# Designing a minibinder against an MD-2-related lipid-recognition protein

How can a small helical protein hold a surface where acidic side chains lie among greasy ones and exposed backbone? Carboxylates need polar partners or water, while hydrocarbon favors burial. This site, on the MD-2-related lipid-recognition domain-containing protein of Darwinula stevensoni, mixes the two.

Target sequence: MKVFIFLFCSIATAFATEGWVDCGGSASDHGLDISDCPRVPCVFSHGDQFTITGTFTSNVESRTLVPYALITAGGIELDITELLGIDENACNDLVTGDCPIQAGEDLVYRTSGTIIDIPGVSGDLIVTMILAGDNGEDDPLTCAEVHFYIE

Starting binder, 85 residues: NKAFEKFKEKAFKMYLRQKKAIKKILKIKDPKIRKKGLEIQFPILELLFERLMKKVKEEYPEHYEELKEFLEELFNELVEEIKKQ

The predicted pose of the binder on its target:
Amino acid sequence: MKVFIFLFCSIATAFATEGWVDCGGSASDHGLDISDCPRVPCVFSHGDQFTITGTFTSNVESRTLVPYALITAGGIELDITELLGIDENACNDLVTGDCPIQAGEDLVYRTSGTIIDIPGVSGDLIVTMILAGDNGEDDPLTCAEVHFYIE
Amino acid sequence: NKAFEKFKEKAFKMYLRQKKAIKKILKIKDPKIRKKGLEIQFPILELLFERLMKKVKEEYPEHYEELKEFLEELFNELVEEIKKQ
């Protein structure tokens, strides 16, 4: 039945999360999609699985790509990247492009993880999502602030 | 074992990443906020170590004690480094 082919094509073109905030970085054309989240706040419960897709064009060379998922609670910045199950080597999660990254290269990063219960971390959260190259997380390729609500 | 050596290298990279996060907390000037940050971040490191110990028990059981000693040494070095500050 041809319906499956049509739906597959439509799904591939339809998903970008609305309402995230670009917090900088050297890359251009930064796009972001978070599964089951057409618009912030992205609502998840403990144990839910998620998939994050980031698209960007790098304006610099980089041998490395390191992801960060950071939350701030009470003035304290927490690195929850590996706790969510995200591979610390984002080169392993490039679906388009490769490390070493070339200047001008278009990249698609995709990773999946699980919402873990962290004591004191629930309700409204801003998660800062960074892809850092050789210059580190303070001079990243991409930066996105995403509003989550954890039930 | 070359597969275990790669596993151990990945564990060390995870440690270095968490140590960097702890060092950022140590730079916080307010001692009340700094203490609360450590009280959250150390359990995260410990949980990640426990995940590594579970995985080595399943995949490289003959290296279980080697990984345990390695992670304990890293933790002890971190604690000693913090005490000097």
């Amino acid at each position: 039945m041809k319906v499956f082919i049509f739906l597959f094509c439509s799904i591939a073109t339809a998903f970008a999360t609305e309402g995230w905030v670009d917090c900088g970085g050297s890359a251009s054309d930064h796009g972001l999609d978070i599964s089951d989240c057409p618009r912030v706040p992205c609502v998840f419960s403990h144990g839910d699985q998620f998939t994050i897709t980031g698209t960007f064009t790098s304006n610099v060379e980089s041998r490395t790509l390191v992801p960060y998922a950071l939350i701030t609670a009470g003035g304290i910045e927490l690195d929850i990247t590996e706790l969510l199950g995200i591979d610390e080597n984002a080169c392993n999660d490039l679906v388009t492009g490769d490390c070493p990254i070339q200047a001008g290269e278009d990249l698609v990063y995709r990773t999946s993880g699980t919402i873990i219960d962290i004591p004191g971390v629930s309700g409204d959260l801003i998660v800062t999502m960074i892809l850092a190259g050789d210059n580190g997380e303070d001079d990243p390729l991409t930066c996105a602030e995403v509003h989550f609500y954890i039930e | 074992n070359k597969a275990f050596e790669k596993f151990k290298e990945k564990a060390f990279k995870m440690y270095l990443r968490q140590k960097k996060a702890i060092k950022k907390i140590l730079k916080i000037k307010d001692p009340k906020i700094r203490k609360k940050g450590l009280e959250i971040q150390f359990p995260i490191l410990e949980l990640l170590f426990e995940r590594l110990m579970k995985k080595v028990k399943e995949e490289y059981p003959e290296h279980y004690e080697e990984l345990k000693e390695f992670l304990e040494e890293l933790f002890n070095e971190l604690v000693e480094e913090i005490k000097k500050q």

Initially, binder helix 1 faces the target's Asp79, Glu82 and Glu137, while helix 2 lies along its Ile76, Leu78 and Leu83. Below, residues numbered 66 or higher are the target's, and lower ones the binder's. All structures and outcomes come from computational prediction, not laboratory measurement. Each candidate is made from and compared with the incumbent, the best design so far.

## Candidate 1

Problem: What does Arg17Met do in helix 1?

Solution: Predicted affinity decreases sharply. Arg17 forms a salt bridge with target Asp79, hydrogen-bonds to Thr81 and the Pro67 backbone, and rests against Tyr68. Methionine offers length without charge or hydrogen-bond donors, a likely reason the candidate cannot be placed reliably.

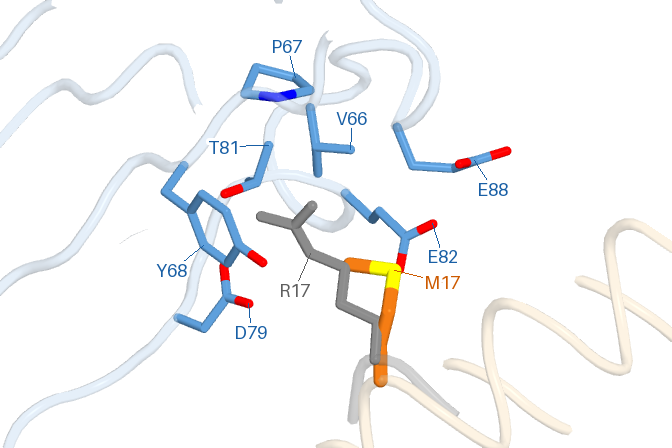
Arg17Met overlaid on the earlier pose near Pro67, Tyr68, Asp79 and Thr81, with the old side chain gray, the new one orange and target residues blue. Here and below, any dashes link polar atoms that lie close in one sampled model; the text follows the consensus of the predictions, so the two can differ.

## Candidate 2

Problem: How does Arg17Ile fare?

Solution: It ranks far worse, with no dependable pose. Short, branched isoleucine cannot reproduce arginine's polar bonds, which probably matter more here than added hydrophobicity.

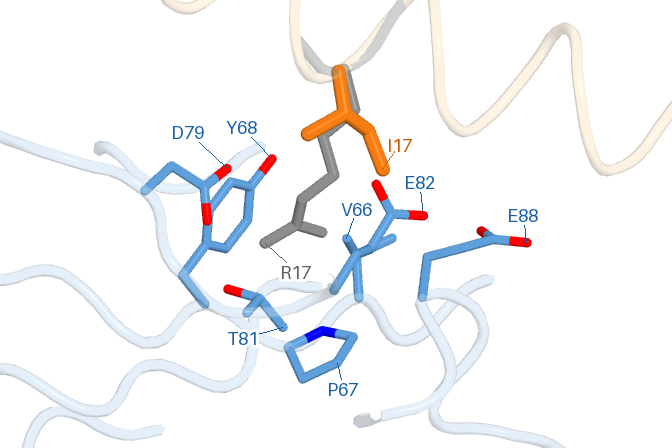
Arg17Ile overlaid on the earlier pose near target Pro67, Tyr68, Asp79 and Thr81.

## Candidate 3

Problem: What follows from Arg51Thr in helix 2?

Solution: It is predicted to diminish binding. Arg51 hydrogen-bonds to the backbone of target Leu83. Threonine is probably too short to do so, although the resulting pose is uncertain.

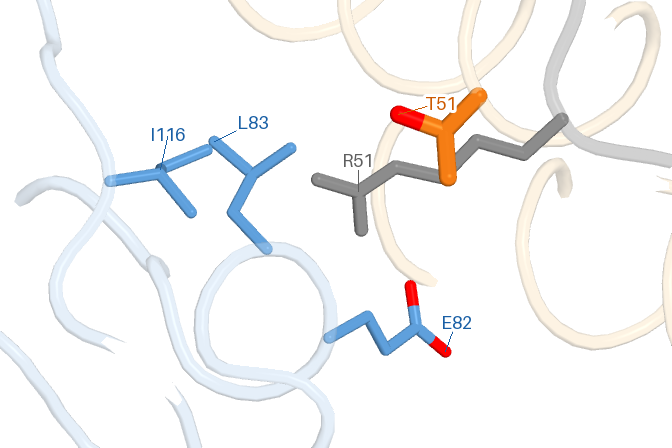
Arg51Thr near target Glu82 and Leu83.

## Candidate 4

Problem: How does Ile33His/Leu47Lys affect helix 2?

Solution: The pair is computed to be unfavorable. Ile33 touches target Ile76, and Leu47 touches Leu83. Polar replacements plausibly suit these greasy partners poorly, but no trustworthy pose emerges and neither substitution is isolated.

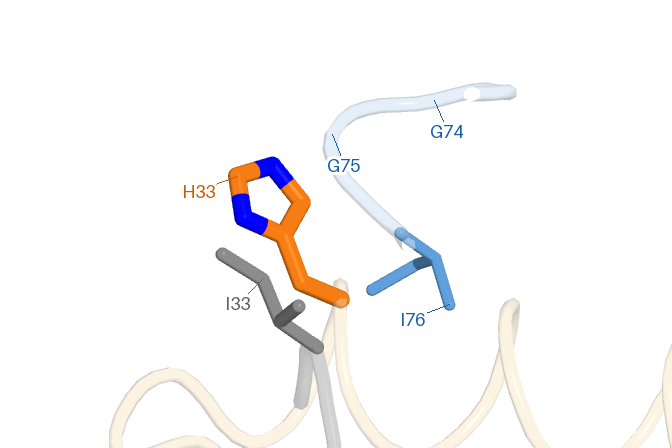
Ile33His near target Gly75 and Ile76.

## Candidate 5

Problem: What about Lys24Leu/Leu47Phe, one in each helix?

Solution: This candidate ranks far worse. Leucine cannot keep Lys24's salt bridge with target Glu137, and phenylalanine may crowd Leu83. Either could be responsible, and the placement is too doubtful to tell.

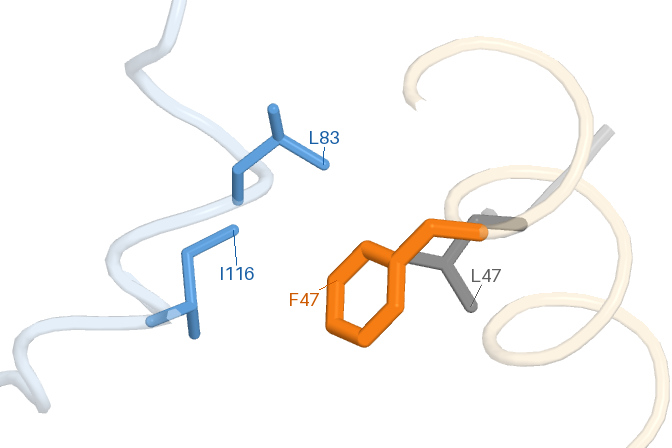
Leu47Phe near target Leu83 and Ile116.

## Candidate 6

Problem: What is the effect of Gln18Lys in helix 1?

Solution: Predicted affinity increases, making this the incumbent. Gln18 only grazes target Asp79 and Glu82, whereas lysine hydrogen-bonds to the Asp79 backbone and forms a salt bridge with Glu82. Arg17 also pairs with Glu82. These gains apparently outweigh Leu47 loosening from Leu83.

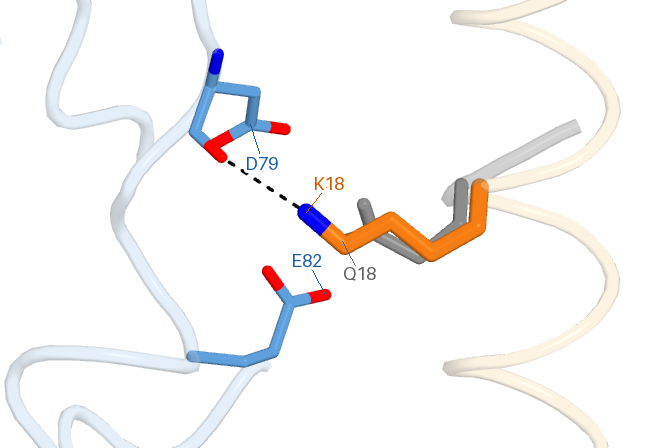
Gln18Lys near target Asp79 and Glu82.

## Candidate 7

Problem: How does Leu47Ala compare?

Solution: It is predicted to be strongly deleterious, and the pose becomes unreliable. Leu47 now only brushes target Leu83, Asp117, Ile118 and Pro119, so its contacts hardly explain the drop. It may shield the interface edge or support the binder's fold.

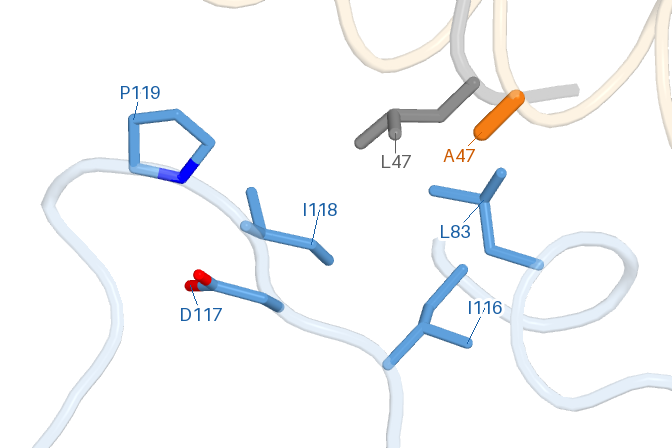
Leu47Ala near target Leu83, Ile118 and Pro119.

## Candidate 8

Problem: What happens with Lys24Pro/Ile44Leu?

Solution: Predicted affinity falls steeply. Proline removes the charge that pairs with target Glu137 and may distort helix 1, while leucine reshapes the side chain that meets Leu83. Without a credible pose or single substitutions, their effects remain inseparable.

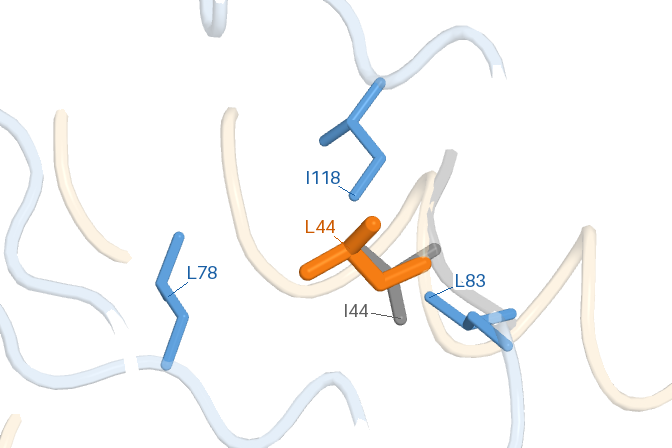
Ile44Leu near target Leu78, Leu83 and Ile118.

## Candidate 9

Problem: Where does Leu48Ile/Arg51Lys, in helix 2, rank?

Solution: It ranks far worse and yields no clear placement. Leu48 sits against target Glu82 and Leu83, and Arg51 bonds to the Leu83 backbone. Both substitutions conserve chemical class, so altered shape or reach may be the cause.

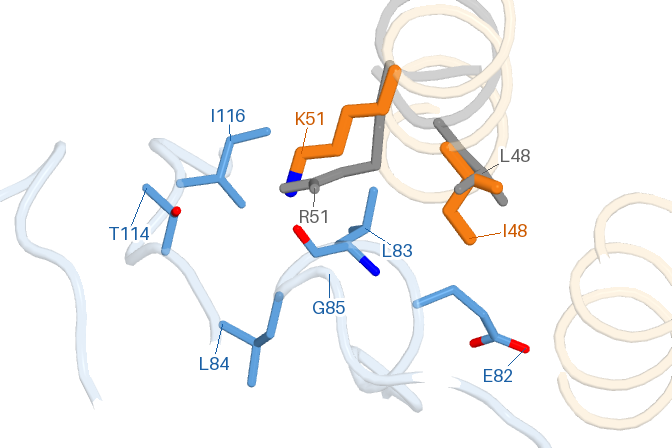
Leu48Ile/Arg51Lys overlaid on the earlier pose near target Glu82 and Leu83.

## Candidate 10

Problem: What does Leu48Val do?

Solution: It is computed to be unfavorable. Valine only skims target Glu82 and Leu83, suggesting that leucine's length matters. Lys10 also loses its salt bridge with Asp87. New contacts from Lys18 to Asp79, Ile25 to Ile76 and Leu47 to Leu83 apparently fail to compensate.

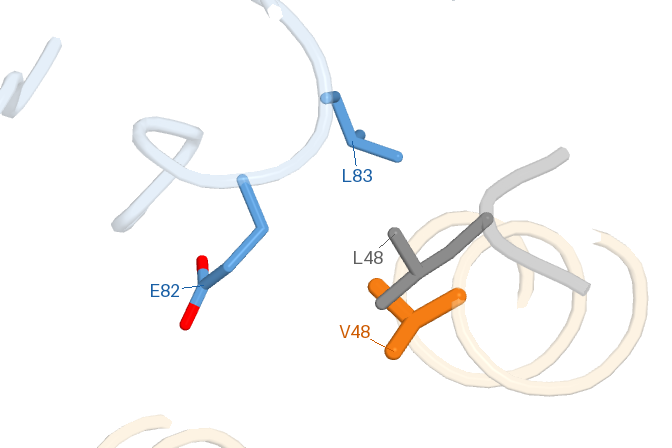
Leu48Val near target Glu82 and Leu83.

## Candidate 11

Problem: How does Pro43Asn in helix 2 fare?

Solution: It is predicted to boost binding and joins Lys18 in the incumbent. Asparagine keeps proline's contact with target Pro119 and adds a hydrogen bond to that residue's backbone, which proline cannot donate. Removing proline may also steady the helix. Elsewhere, Ile28 reaches Ile76, Ile40 reaches Gly120, and Lys10 switches from Asp87 to Glu88.

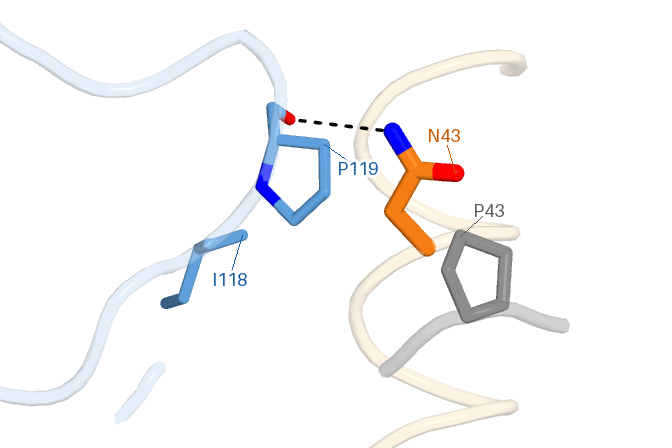
Pro43Asn near target Ile118 and Pro119.

## Candidate 12

Problem: What comes of Lys18Gln, which restores the starting residue?

Solution: It ranks far better and becomes the incumbent, retaining Asn43. Glutamine keeps the hydrogen bond to the target's Asp79 backbone but loses the Glu82 salt bridge, while Arg17 settles against Asp79. These contacts do not readily explain so large a gain. Since lysine ranks better alongside Pro43, the preference here seems to depend on context.

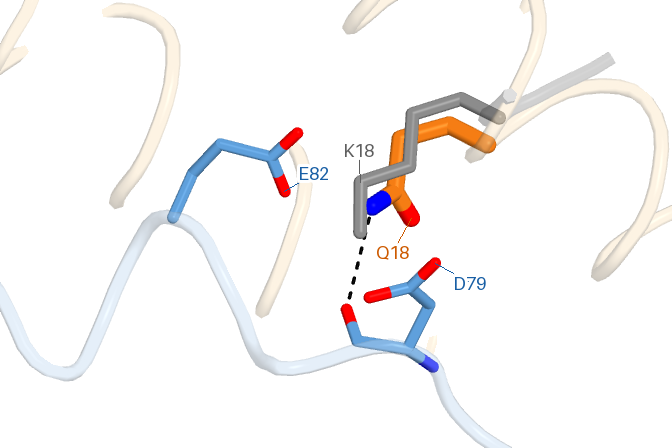
Lys18Gln near target Asp79 and Glu82.

## Candidate 13

Problem: How does Arg17Gln perform in this background?

Solution: It is predicted to diminish binding greatly. Glutamine still touches target Tyr68 but loses the Asp79 and Glu82 salt bridges and the Pro67 and Thr81 hydrogen bonds. Arg51 also leaves Leu83, although Ile40 and Gln41 gain contacts. Polarity without arginine's charge and reach seems insufficient.

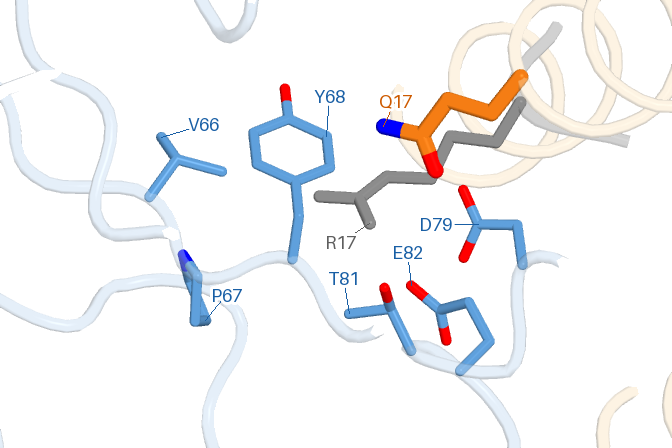
Arg17Gln near target Pro67, Tyr68, Asp79 and Thr81.

## Candidate 14

Problem: And what does Arg17Ala do?

Solution: Predicted affinity decreases sharply. Alanine scarcely reaches target Asp79, and Lys20 loses its salt bridge with Glu137. Added contacts from Ile25, Ile40 and Gln41 apparently cannot replace arginine's polar network.

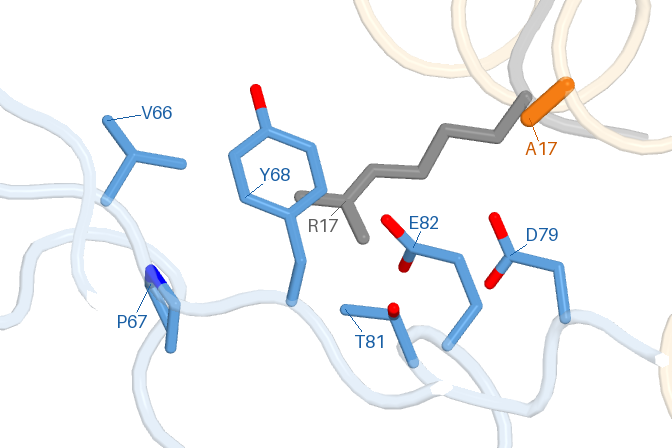
Arg17Ala near target Tyr68, Asp79 and Thr81.

## Candidate 15

Problem: What is the result of Lys10His/Ala21Val in helix 1?

Solution: The pair is predicted to be beneficial, and both enter the incumbent. Histidine trades the salt bridge with target Glu88 for hydrogen bonds to Glu82 and Glu88. Valine meets hydrophobic Leu78, where alanine only grazes Glu77 and Asp79. Arg51 leaves the Leu83 backbone and, with Lys55, pairs with Glu82, while Arg17 loses some packing. Neither substitution can be credited alone.

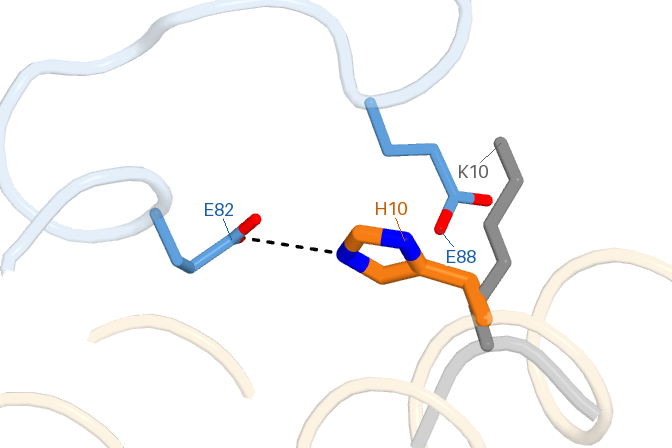
Lys10His near target Glu82 and Glu88.

## Candidate 16

Problem: What does Arg51Lys do by itself?

Solution: It is predicted to be neutral, so the incumbent stays. Lysine lies against target Glu82 and Leu83 but lacks arginine's salt bridge and backbone hydrogen bond with Glu82, and Lys55's bridge disappears too. Those bonds seem dispensable here. The background differs from candidate 9, so that outcome cannot be pinned on Leu48Ile.

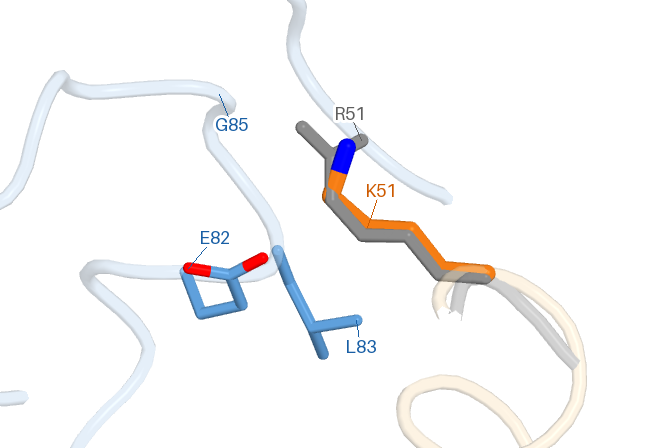
Arg51Lys near target Glu82 and Leu83.

## What the target wants

The best design is candidate 15, carrying Lys10His/Ala21Val/Pro43Asn. It ranks far better than the start, and its interface is predicted with confidence.

Final binder: NKAFEKFKEHAFKMYLRQKKVIKKILKIKDPKIRKKGLEIQFNILELLFERLMKKVKEEYPEHYEELKEFLEELFNELVEEIKKQ

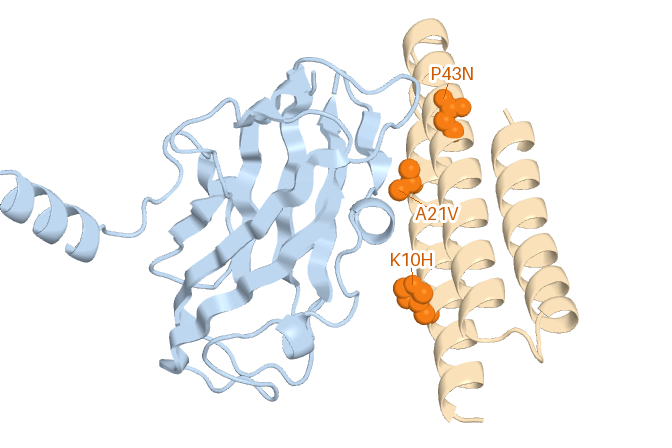
The final complex, with the target pale blue, the binder pale orange and side chains that differ from the start as orange spheres.

Most clearly, the predictions favor arginine at binder position 17, engaging the target's Asp79, Thr81 and Pro67 backbone. They also favor hydrogen-bond donors facing exposed backbone: Asn43 at Pro119 and, alongside it, Gln18 at Asp79. His10 and Val21 are favored as a pair, serving the Glu82/Glu88 patch and Leu78 respectively.

Aliphatic side chains at binder positions 28, 33, 40, 44, 47 and 48 cover the target's Ile76, Leu78, Leu83 and Ile118, with single substitutions supporting leucine at 47 and 48. Position 51 appears to want a long side chain, with arginine and lysine comparable in the final background. Lys20, Lys24 and Lys55 pair with Glu137, Glu77 and Glu82, though none is tested alone.

The predictions argue against replacing Arg17, shortening Leu47 or Leu48, putting threonine at 51, or assuming that another salt bridge always helps.